A protein face built from β-strands poses a problem of both shape and chemistry. Glycine and alanine leave shallow patches with the backbone exposed, while polar and charged side chains nearby give up water when covered and need something in return. The site considered here, on the type III secretion negative regulator GrlR from Pseudomonadota, is such a face, bordered by loops. The binder is a 112-residue nanobody. All structures and binding effects described are computed predictions rather than laboratory measurements.

Target sequence: MTVEALWSVEFVSNAGDVGAGVAIFENGNIYGGDGTYYYTGKYKIANSQVDATVKVVHYAGQPLSIFGHDPQPFDLTIGGPVSDSVMNLAGIRMDDVSKHMGLRLTKRAELP

Starting nanobody sequence: EVQLVESGGGLVQAGGSLRLSCVASGIDVSRSFLAWYRQPPGNERDWVATIYRSKTVYADSVKGRFTVSRDNAKNTLYLQMNSLEPEDTATYYCWDYFRFIWGQGTLVTVSS

The predicted pose of the binder on its target:
């Protein structure tokens, strides 16, 4: 499982807003967050592609995501090619596909 | 090296049509997360349309008038623009969400 690690995440929404966070991929699960939202989800890998579903939940600060005012939880479908060091993935809101983003994940640490 | 090159811009009268091209090198358009953006004179870049896998989404301002498509054999992304309005005047850019790269842009001017 080459994707099992702690990753930094940089993301750019289709509105041009940027953000960053961290995520852990471990045993088919995703855990992570930033200063405002936390993330939980599941992933699968097949044919050198990752596919994931991630729930995003406000926990602190202003409920402003890279998509705007988001006080309620929302779900993302995430997918793209796997890599050992950098993964470039698509993120799409399940409730509104017109809200989407690019994600750049960079491997930062192996899991203990 | 990854490169995106837009072409097909020009001067067109209101109500007219244009097709823009974005030729890619160093990436496979069929497996990429690609979008068209536009930058009206003196303004920020605005999202226009996105294509990923077999799905397309459009900004409300262009729905029903613009169609994004691709030709995998030519490794080219297209934007078919119909029923053009003066408010569509902008430099149009191709964007790769996976690699965070822009093309150089192609200018579209719609005269009244």
């Amino acid at each position: 499982m080459t994707v099992e690690a702690l990753w930094s995440v940089e993301f750019v929404s289709n509105a041009g807003d940027v953000g960053a966070g961290v995520a852990i991929f471990e045993n088919g699960n995703i855990y992570g967050g930033d200063g405002t939202y936390y993330y939980t989800g599941k992933y699968k890998i097949a044919n050198s592609q990752v596919d994931a579903t991630v729930k995003v939940v406000h926990y602190a600060g202003q409920p402003l995501s890279i998509f705007g005012h988001d006080p309620q939880p929302f779900d993302l479908t995430i997918g793209g090619p796997v890599s050992d060091s950098v993964m470039n993935l698509a993120g799409i809101r399940m409730d509104d596909v017109s809200k989407h983003m690019g994600l750049r994940l960079t491997k930062r640490a192996e899991l203990p | 090296e990854v490169q995106l090159v837009e072409s097909g811009g020009g001067l067109v009268q209101a109500g007219g049509s244009l097709r823009l091209s974005c030729v890619a090198s160093g990436i496979d358009v069929s497996r990429s997360f690609l979008a068209w953006y536009r930058q009206p004179p003196g303004n920020e870049r605005d999202w226009v349309a996105t294509i990923y896998r077999s799905k397309t989404v459009y900004a409300d301002s262009v729905k029903g008038r613009f169609t994004v498509s691709r030709d995998n054999a030519k490794n080219t992304l297209y934007l078919q623009m119909n029923s053009l309005e003066p408010e569509d005047t902008a430099t149009y850019y191709c964007w790769d969400y996976f690699r965070f790269i822009w093309g150089q842009g192609t200018l579209v001017t719609v005269s009244s």

Residues are numbered sequentially along each chain, not by an antibody scheme. Each step makes one substitution in the nanobody and compares it with the reference, the best design up to that point.

## Step 1: Y97Q

The predicted interaction between the target and the Y97Q variant suffers greatly. In the starting design, CDR3 residue Tyr97 lies against target Asn14, His100, Met101 and Gly102. With glutamine, the complex cannot be modelled reliably. Glutamine can form hydrogen bonds, but it probably cannot replace the broad, rigid surface of a ring.

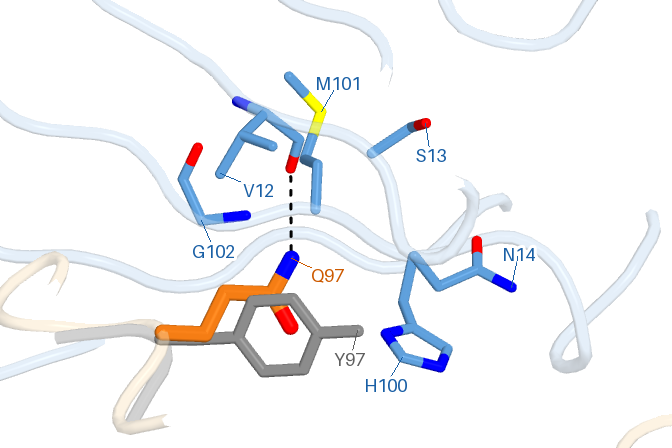
Y97Q near target Asn14, His100, Met101 and Gly102, with the old side chain in gray, the new one in orange and target residues in blue. In every panel, a dashed line is a polar contact in that particular model; the discussion ignores those that don't recur across predictions.

## Step 2: F33W

Predicted affinity following F33W turns out much lower. Phe33, in CDR1, rests on target Ala90 and His100, whereas the tryptophan variant has no dependable binding mode. Aromatic character is preserved, so the likely difficulty is that the larger indole does not fit.

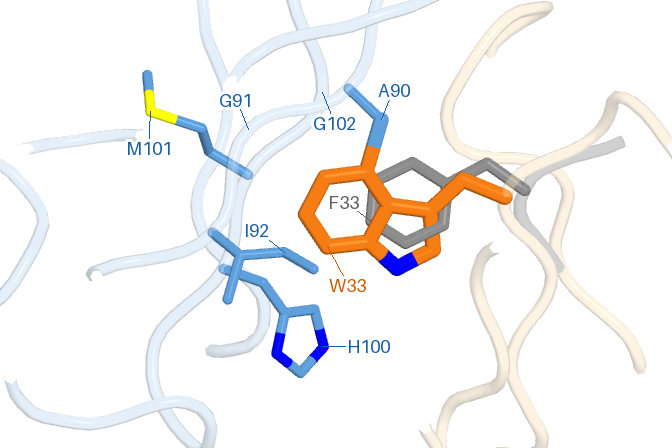
F33W beside target Ala90, Gly91, Ile92 and His100.

## Step 3: F98E

F98E appears to impair modelled binding severely. Phe98, in CDR3, covers target Pro81, Asn88, Leu89 and Ala90, and its backbone forms a hydrogen bond with Asn88. No convincing arrangement emerges with glutamate. A carboxylate on this largely nonpolar patch would presumably lose hydration without gaining a charged partner.

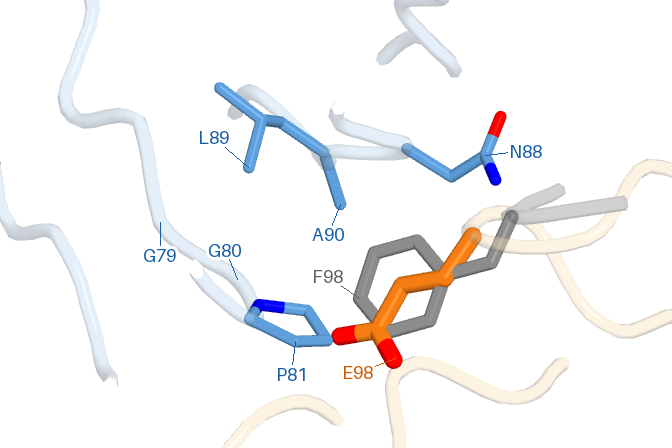
F98E with target Pro81, Asn88, Leu89 and Ala90.

## Step 4: Y52W

The computed grip of the Y52W variant on the target tightens substantially. In CDR2, Tyr52 contacts only target Ala90, while Trp52 also extends over Gly80. Glycine has no side chain, so a wide, flat indole can lie close to the strand, which plausibly contributes to the gain.

Other contacts shift as well. Binder Phe33 now reaches target Met101 and Gly102, binder Phe98 loses its backbone hydrogen bond to target Asn88, and binder Phe100 withdraws from target Gly102 and Arg104. The Y52W variant becomes the reference.

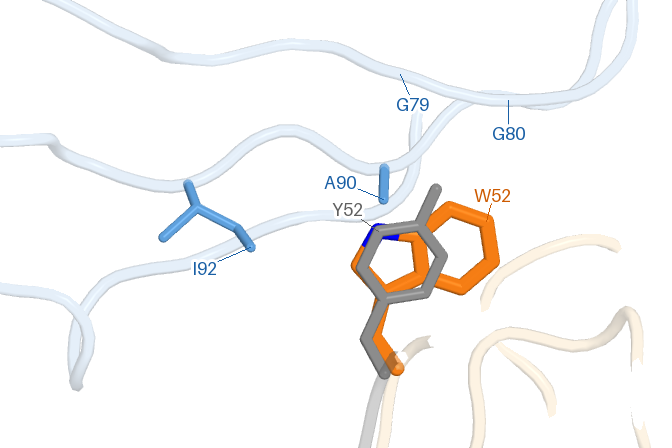
Y52W alongside target Gly79, Gly80, Ala90 and Ile92.

## Step 5: F100N

For the binder in complex with the target, F100N is predicted to be a strongly affinity-reducing change. In the reference, CDR3 residue Phe100 leans on target Val12, but the asparagine variant cannot be placed with confidence. A short polar amide is probably a poor cover for the methyl groups of valine.

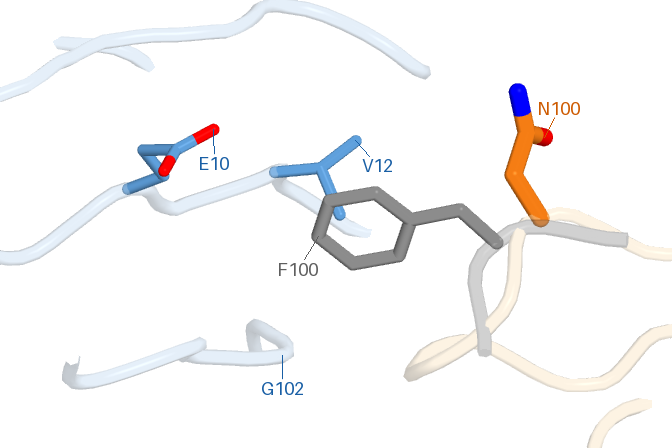
F100N near target Glu10, Val12 and Gly102.

## Step 6: R53Y

The modelled interaction between the target and the R53Y variant suffers badly. Arg53, in CDR2, forms a salt bridge with target Asp51 and, in the reference, a hydrogen bond with target Gln49. Tyrosine yields no credible complex. Its hydroxyl can donate a hydrogen bond, but the missing positive charge likely leaves the aspartate without an adequate partner.

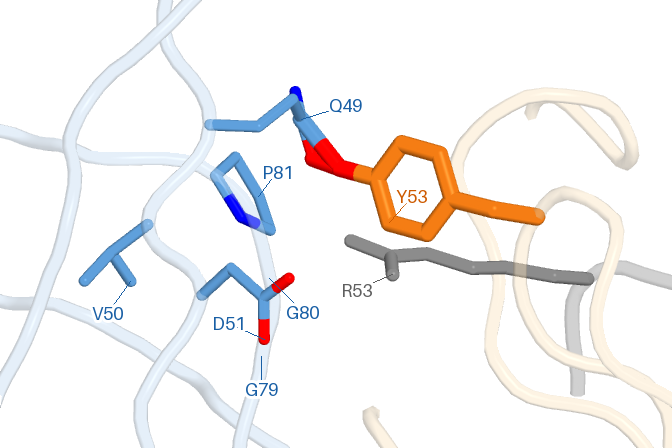
R53Y next to target Gln49, Val50 and Asp51.

## Step 7: F100R

Predicted affinity following F100R turns out essentially unchanged. Binder Phe100 contacts target Val12, whereas Arg100 instead forms a hydrogen bond with the backbone of target Glu10. The new polar interaction may roughly offset the lost nonpolar one. The reference keeps phenylalanine.

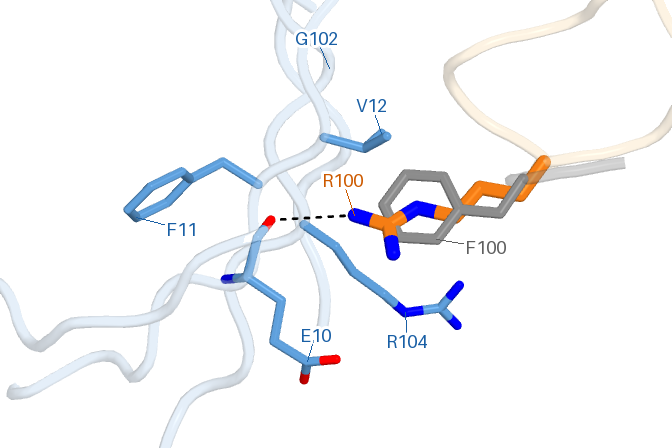
F100R with target Glu10, Val12, Gly102 and Arg104.

## Step 8: F33T

F33T appears to impair predicted binding sharply. In the reference, binder Phe33 spans target Ala90, His100, Met101 and Gly102, and with threonine no reliable complex is obtained. The small, branched side chain probably leaves this space unfilled. Taken with the tryptophan result, this suggests a close requirement for size and shape.

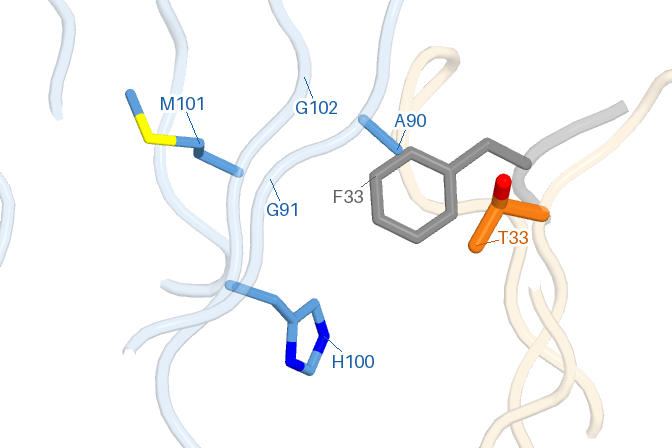
F33T beside target Ala90, His100, Met101 and Gly102.

## Step 9: R99A

The computed grip of the R99A variant neither tightens nor loosens appreciably. Arg99, in CDR3, begins with a backbone hydrogen bond to target Arg104, but has no persistent target contact in the reference. Ala99 only grazes Arg104, and binder Phe100 regains contact with that residue. The side chain at 99 seems to contribute little, and the substitution is not carried forward.

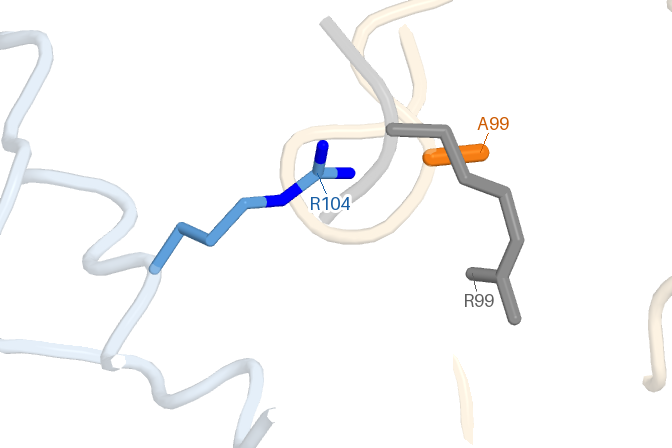
R99A near target Arg104.

## Step 10: R53Q

R53Q is modelled as a strongly affinity-reducing change. The contacts of binder Arg53 with target Gln49 and Asp51 give way to an uncertain binding mode. Glutamine is flexible and can donate hydrogen bonds, but it is shorter and neutral. Polarity alone therefore seems insufficient opposite the aspartate.

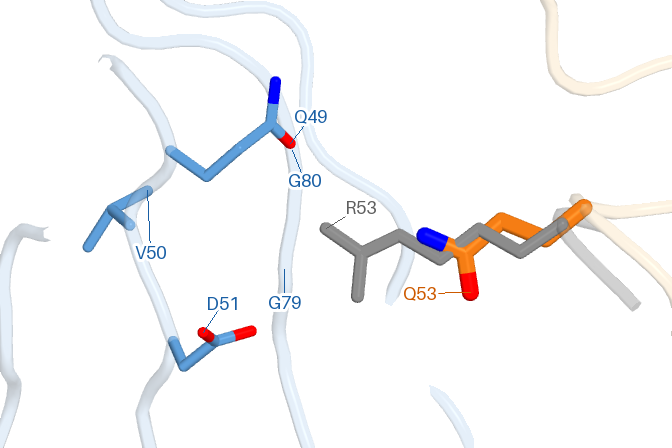
R53Q with target Gln49, Val50 and Asp51.

## Step 11: F100D

The predicted interaction between the target and the F100D variant suffers heavily. Binder Phe100 rests on target Val12, and no trustworthy complex results with aspartate. Repulsion from nearby target Glu10 may contribute, but neutral asparagine also fares poorly. The simpler inference is that both are too short and polar, whereas arginine offers reach and a hydrocarbon stem.

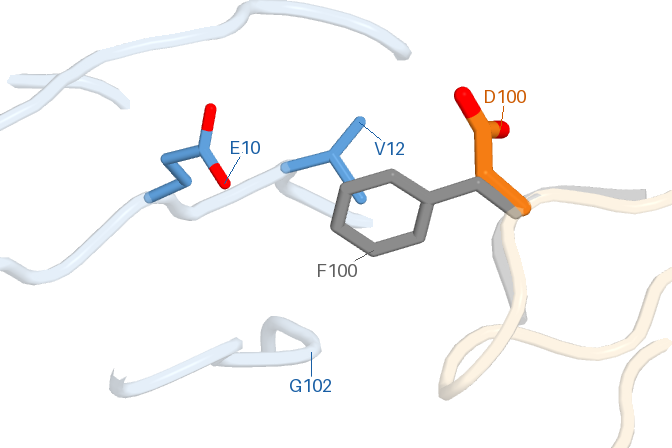
F100D, laid onto the earlier design's pose, near target Glu10, Val12 and Gly102.

## Step 12: Y97F

Computed affinity following Y97F turns out higher. In the reference, binder Tyr97 contacts target Asn14, His100 and Gly102 and forms a hydrogen bond with His100. Phe97 keeps the same packing without that bond, so the contacts alone do not explain the gain. Possibly the hydroxyl costs more to remove from water than its bond repays. The new reference carries Y52W and Y97F.

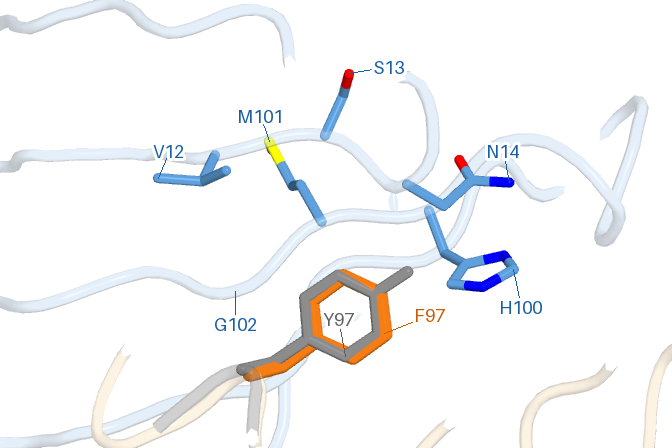
Y97F alongside target Asn14, His100 and Gly102.

## Step 13: W52I

W52I appears to impair modelled binding greatly. Binder Trp52 now lies across target Gly79, Gly80 and Ala90, whereas Ile52 leaves that patch and contacts target Ile92 and His100. Binder Trp47 also loses target Ser98, binder Arg53 loses its hydrogen bond to target Gln49, and binder Phe98 loses target Pro81. Hydrophobicity is apparently not enough: a branched side chain cannot reproduce the flat cover of an indole.

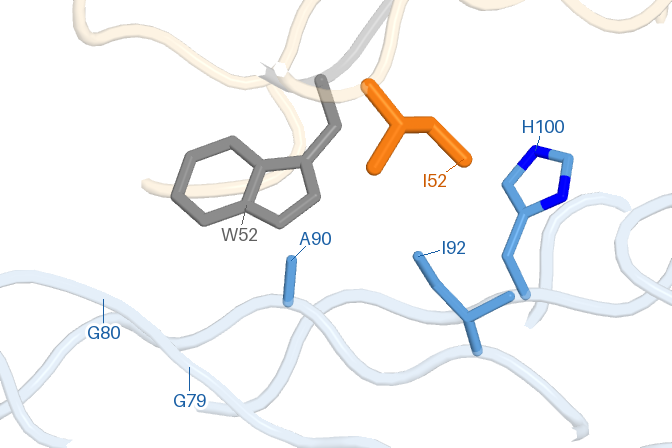
W52I with target Gly79, Gly80, Ala90, Ile92 and His100.

## Step 14: F33W

The predicted grip of the F33W variant, now made with Trp52 and Phe97 present, loosens drastically. Binder Phe33 sits against target Ala90, His100, Met101 and Gly102, and tryptophan again gives no dependable complex. The same result in both backgrounds supports the inference that room here is limited.

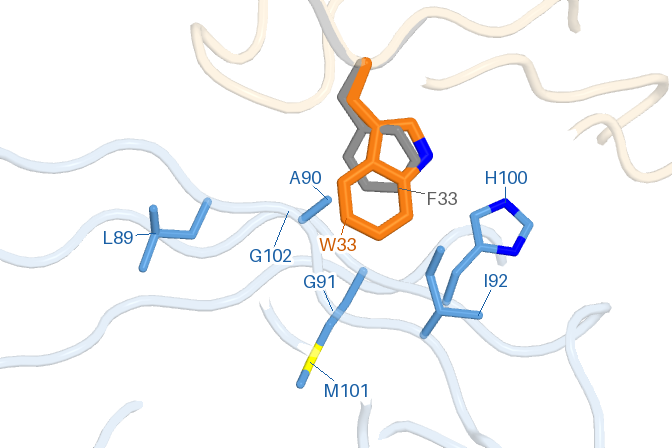
F33W, laid onto the earlier design's pose, beside target Ala90, His100, Met101 and Gly102.

## Step 15: F97M

F97M is computed to be a strongly affinity-reducing change. Binder Phe97 lies against target Asn14, His100 and Gly102, while the methionine variant has no well-defined binding mode. Methionine is nonpolar but narrow and flexible. Since glutamine also fares poorly here, the aromatic ring itself probably matters.

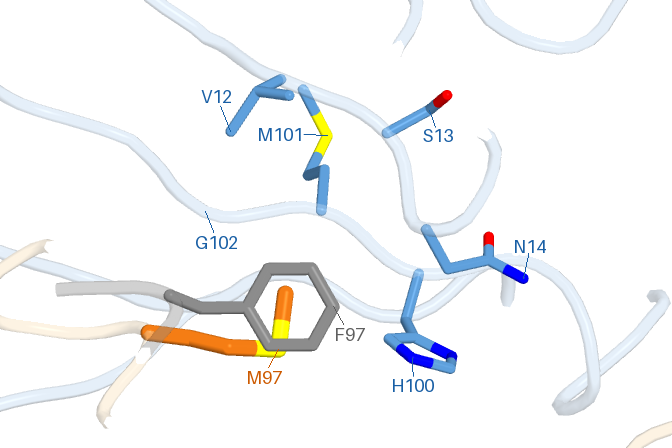
F97M near target Asn14, His100 and Gly102.

## Step 16: R53F

The modelled interaction between the target and the R53F variant suffers severely. Phenylalanine can supply neither the salt bridge of binder Arg53 to target Asp51 nor its hydrogen bond to target Gln49, and no credible complex emerges. Tyrosine, glutamine and phenylalanine all lack the positive charge, making its loss the likeliest common cause.

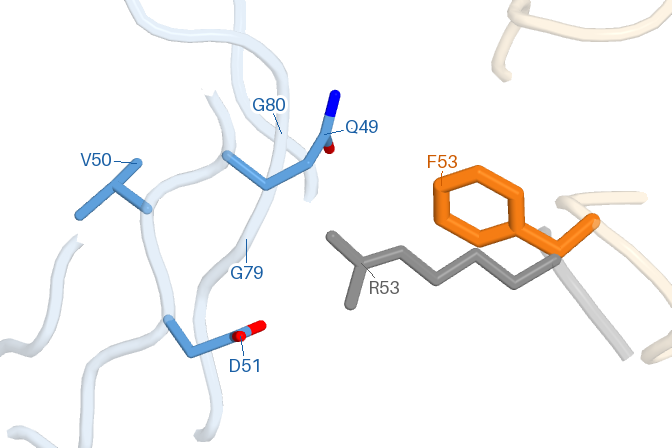
R53F next to target Gln49, Val50 and Asp51.

## Step 17: F100R

Predicted affinity following F100R, now made with Phe97 present, turns out higher. In this reference, binder Phe100 contacts target Val12 and Arg104. Arg100 retains both contacts and adds a hydrogen bond to the backbone of target Glu10. The gain comes despite the like charge of target Arg104 close by, and despite binder Phe98 losing target Pro81.

In step 7, the same substitution trades packing for the hydrogen bond. Here it provides both, which may explain the different outcome. F100R joins Y52W and Y97F in the reference.

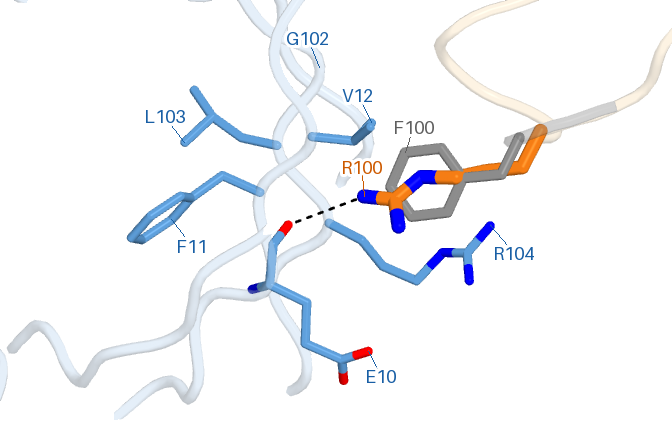
F100R with target Glu10, Val12, Gly102 and Arg104.

## Step 18: R99N

R99N appears to have little or no effect on predicted binding. Binder Arg99 and its replacement, Asn99, each only brush target Arg104. As with alanine, this suggests that the side chain is peripheral to the interface. The reference keeps arginine.

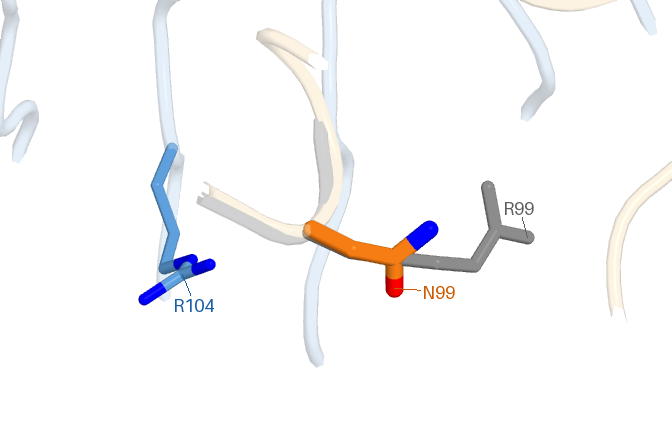
R99N near target Arg104.

## Resulting design

The best design overall carries Y52W, Y97F and F100R. Its complex is modelled with confidence, and it is predicted to bind much more strongly than the starting nanobody.

Final nanobody sequence: EVQLVESGGGLVQAGGSLRLSCVASGIDVSRSFLAWYRQPPGNERDWVATIWRSKTVYADSVKGRFTVSRDNAKNTLYLQMNSLEPEDTATYYCWDFFRRIWGQGTLVTVSS

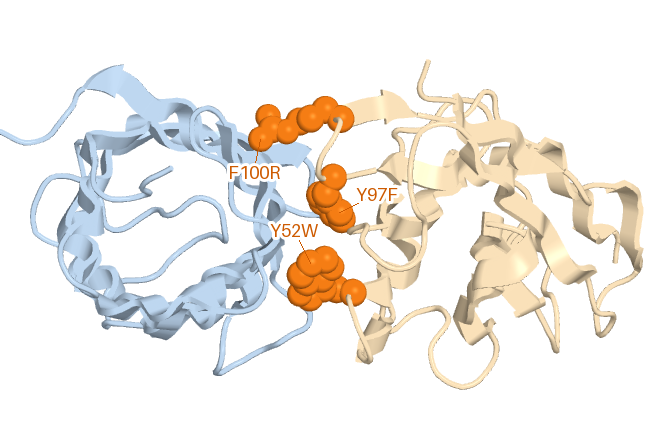
The whole final complex, with the target in pale blue, the binder in pale orange and the side chains that differ from the start as orange spheres.

## What the predictions favor

The predictions favor a core of aromatic binder side chains, each matched to its patch. Position 52 does best with tryptophan, lying across target Gly79, Gly80 and Ala90. Position 33 favors phenylalanine against target Ala90 and His100 to Gly102, with neither a larger ring nor a small side chain accepted. Position 97 prefers phenylalanine to tyrosine against target Asn14, His100 and Gly102. Phe98 covers target Asn88 to Ala90, although only glutamate is tested in its place.

Beside this core, the predictions favor arginine at binder position 53, paired with target Asp51 and Gln49. Position 100 suits a long side chain able to cover target Val12, with arginine preferred when it keeps that packing and also bonds to the backbone of target Glu10. Position 99 tolerates alanine and asparagine. Binder Tyr37, Trp47, Thr50 and Val57 complete the interface around target Asn14, Val97, Ser98 and His100, but their preferences are untested.

The changes to avoid in the binder, on these predictions, are non-aromatic replacements at 33, 52 and 97, extra bulk at 33, an acidic side chain at 98, short polar side chains at 100 and loss of the positive charge at 53.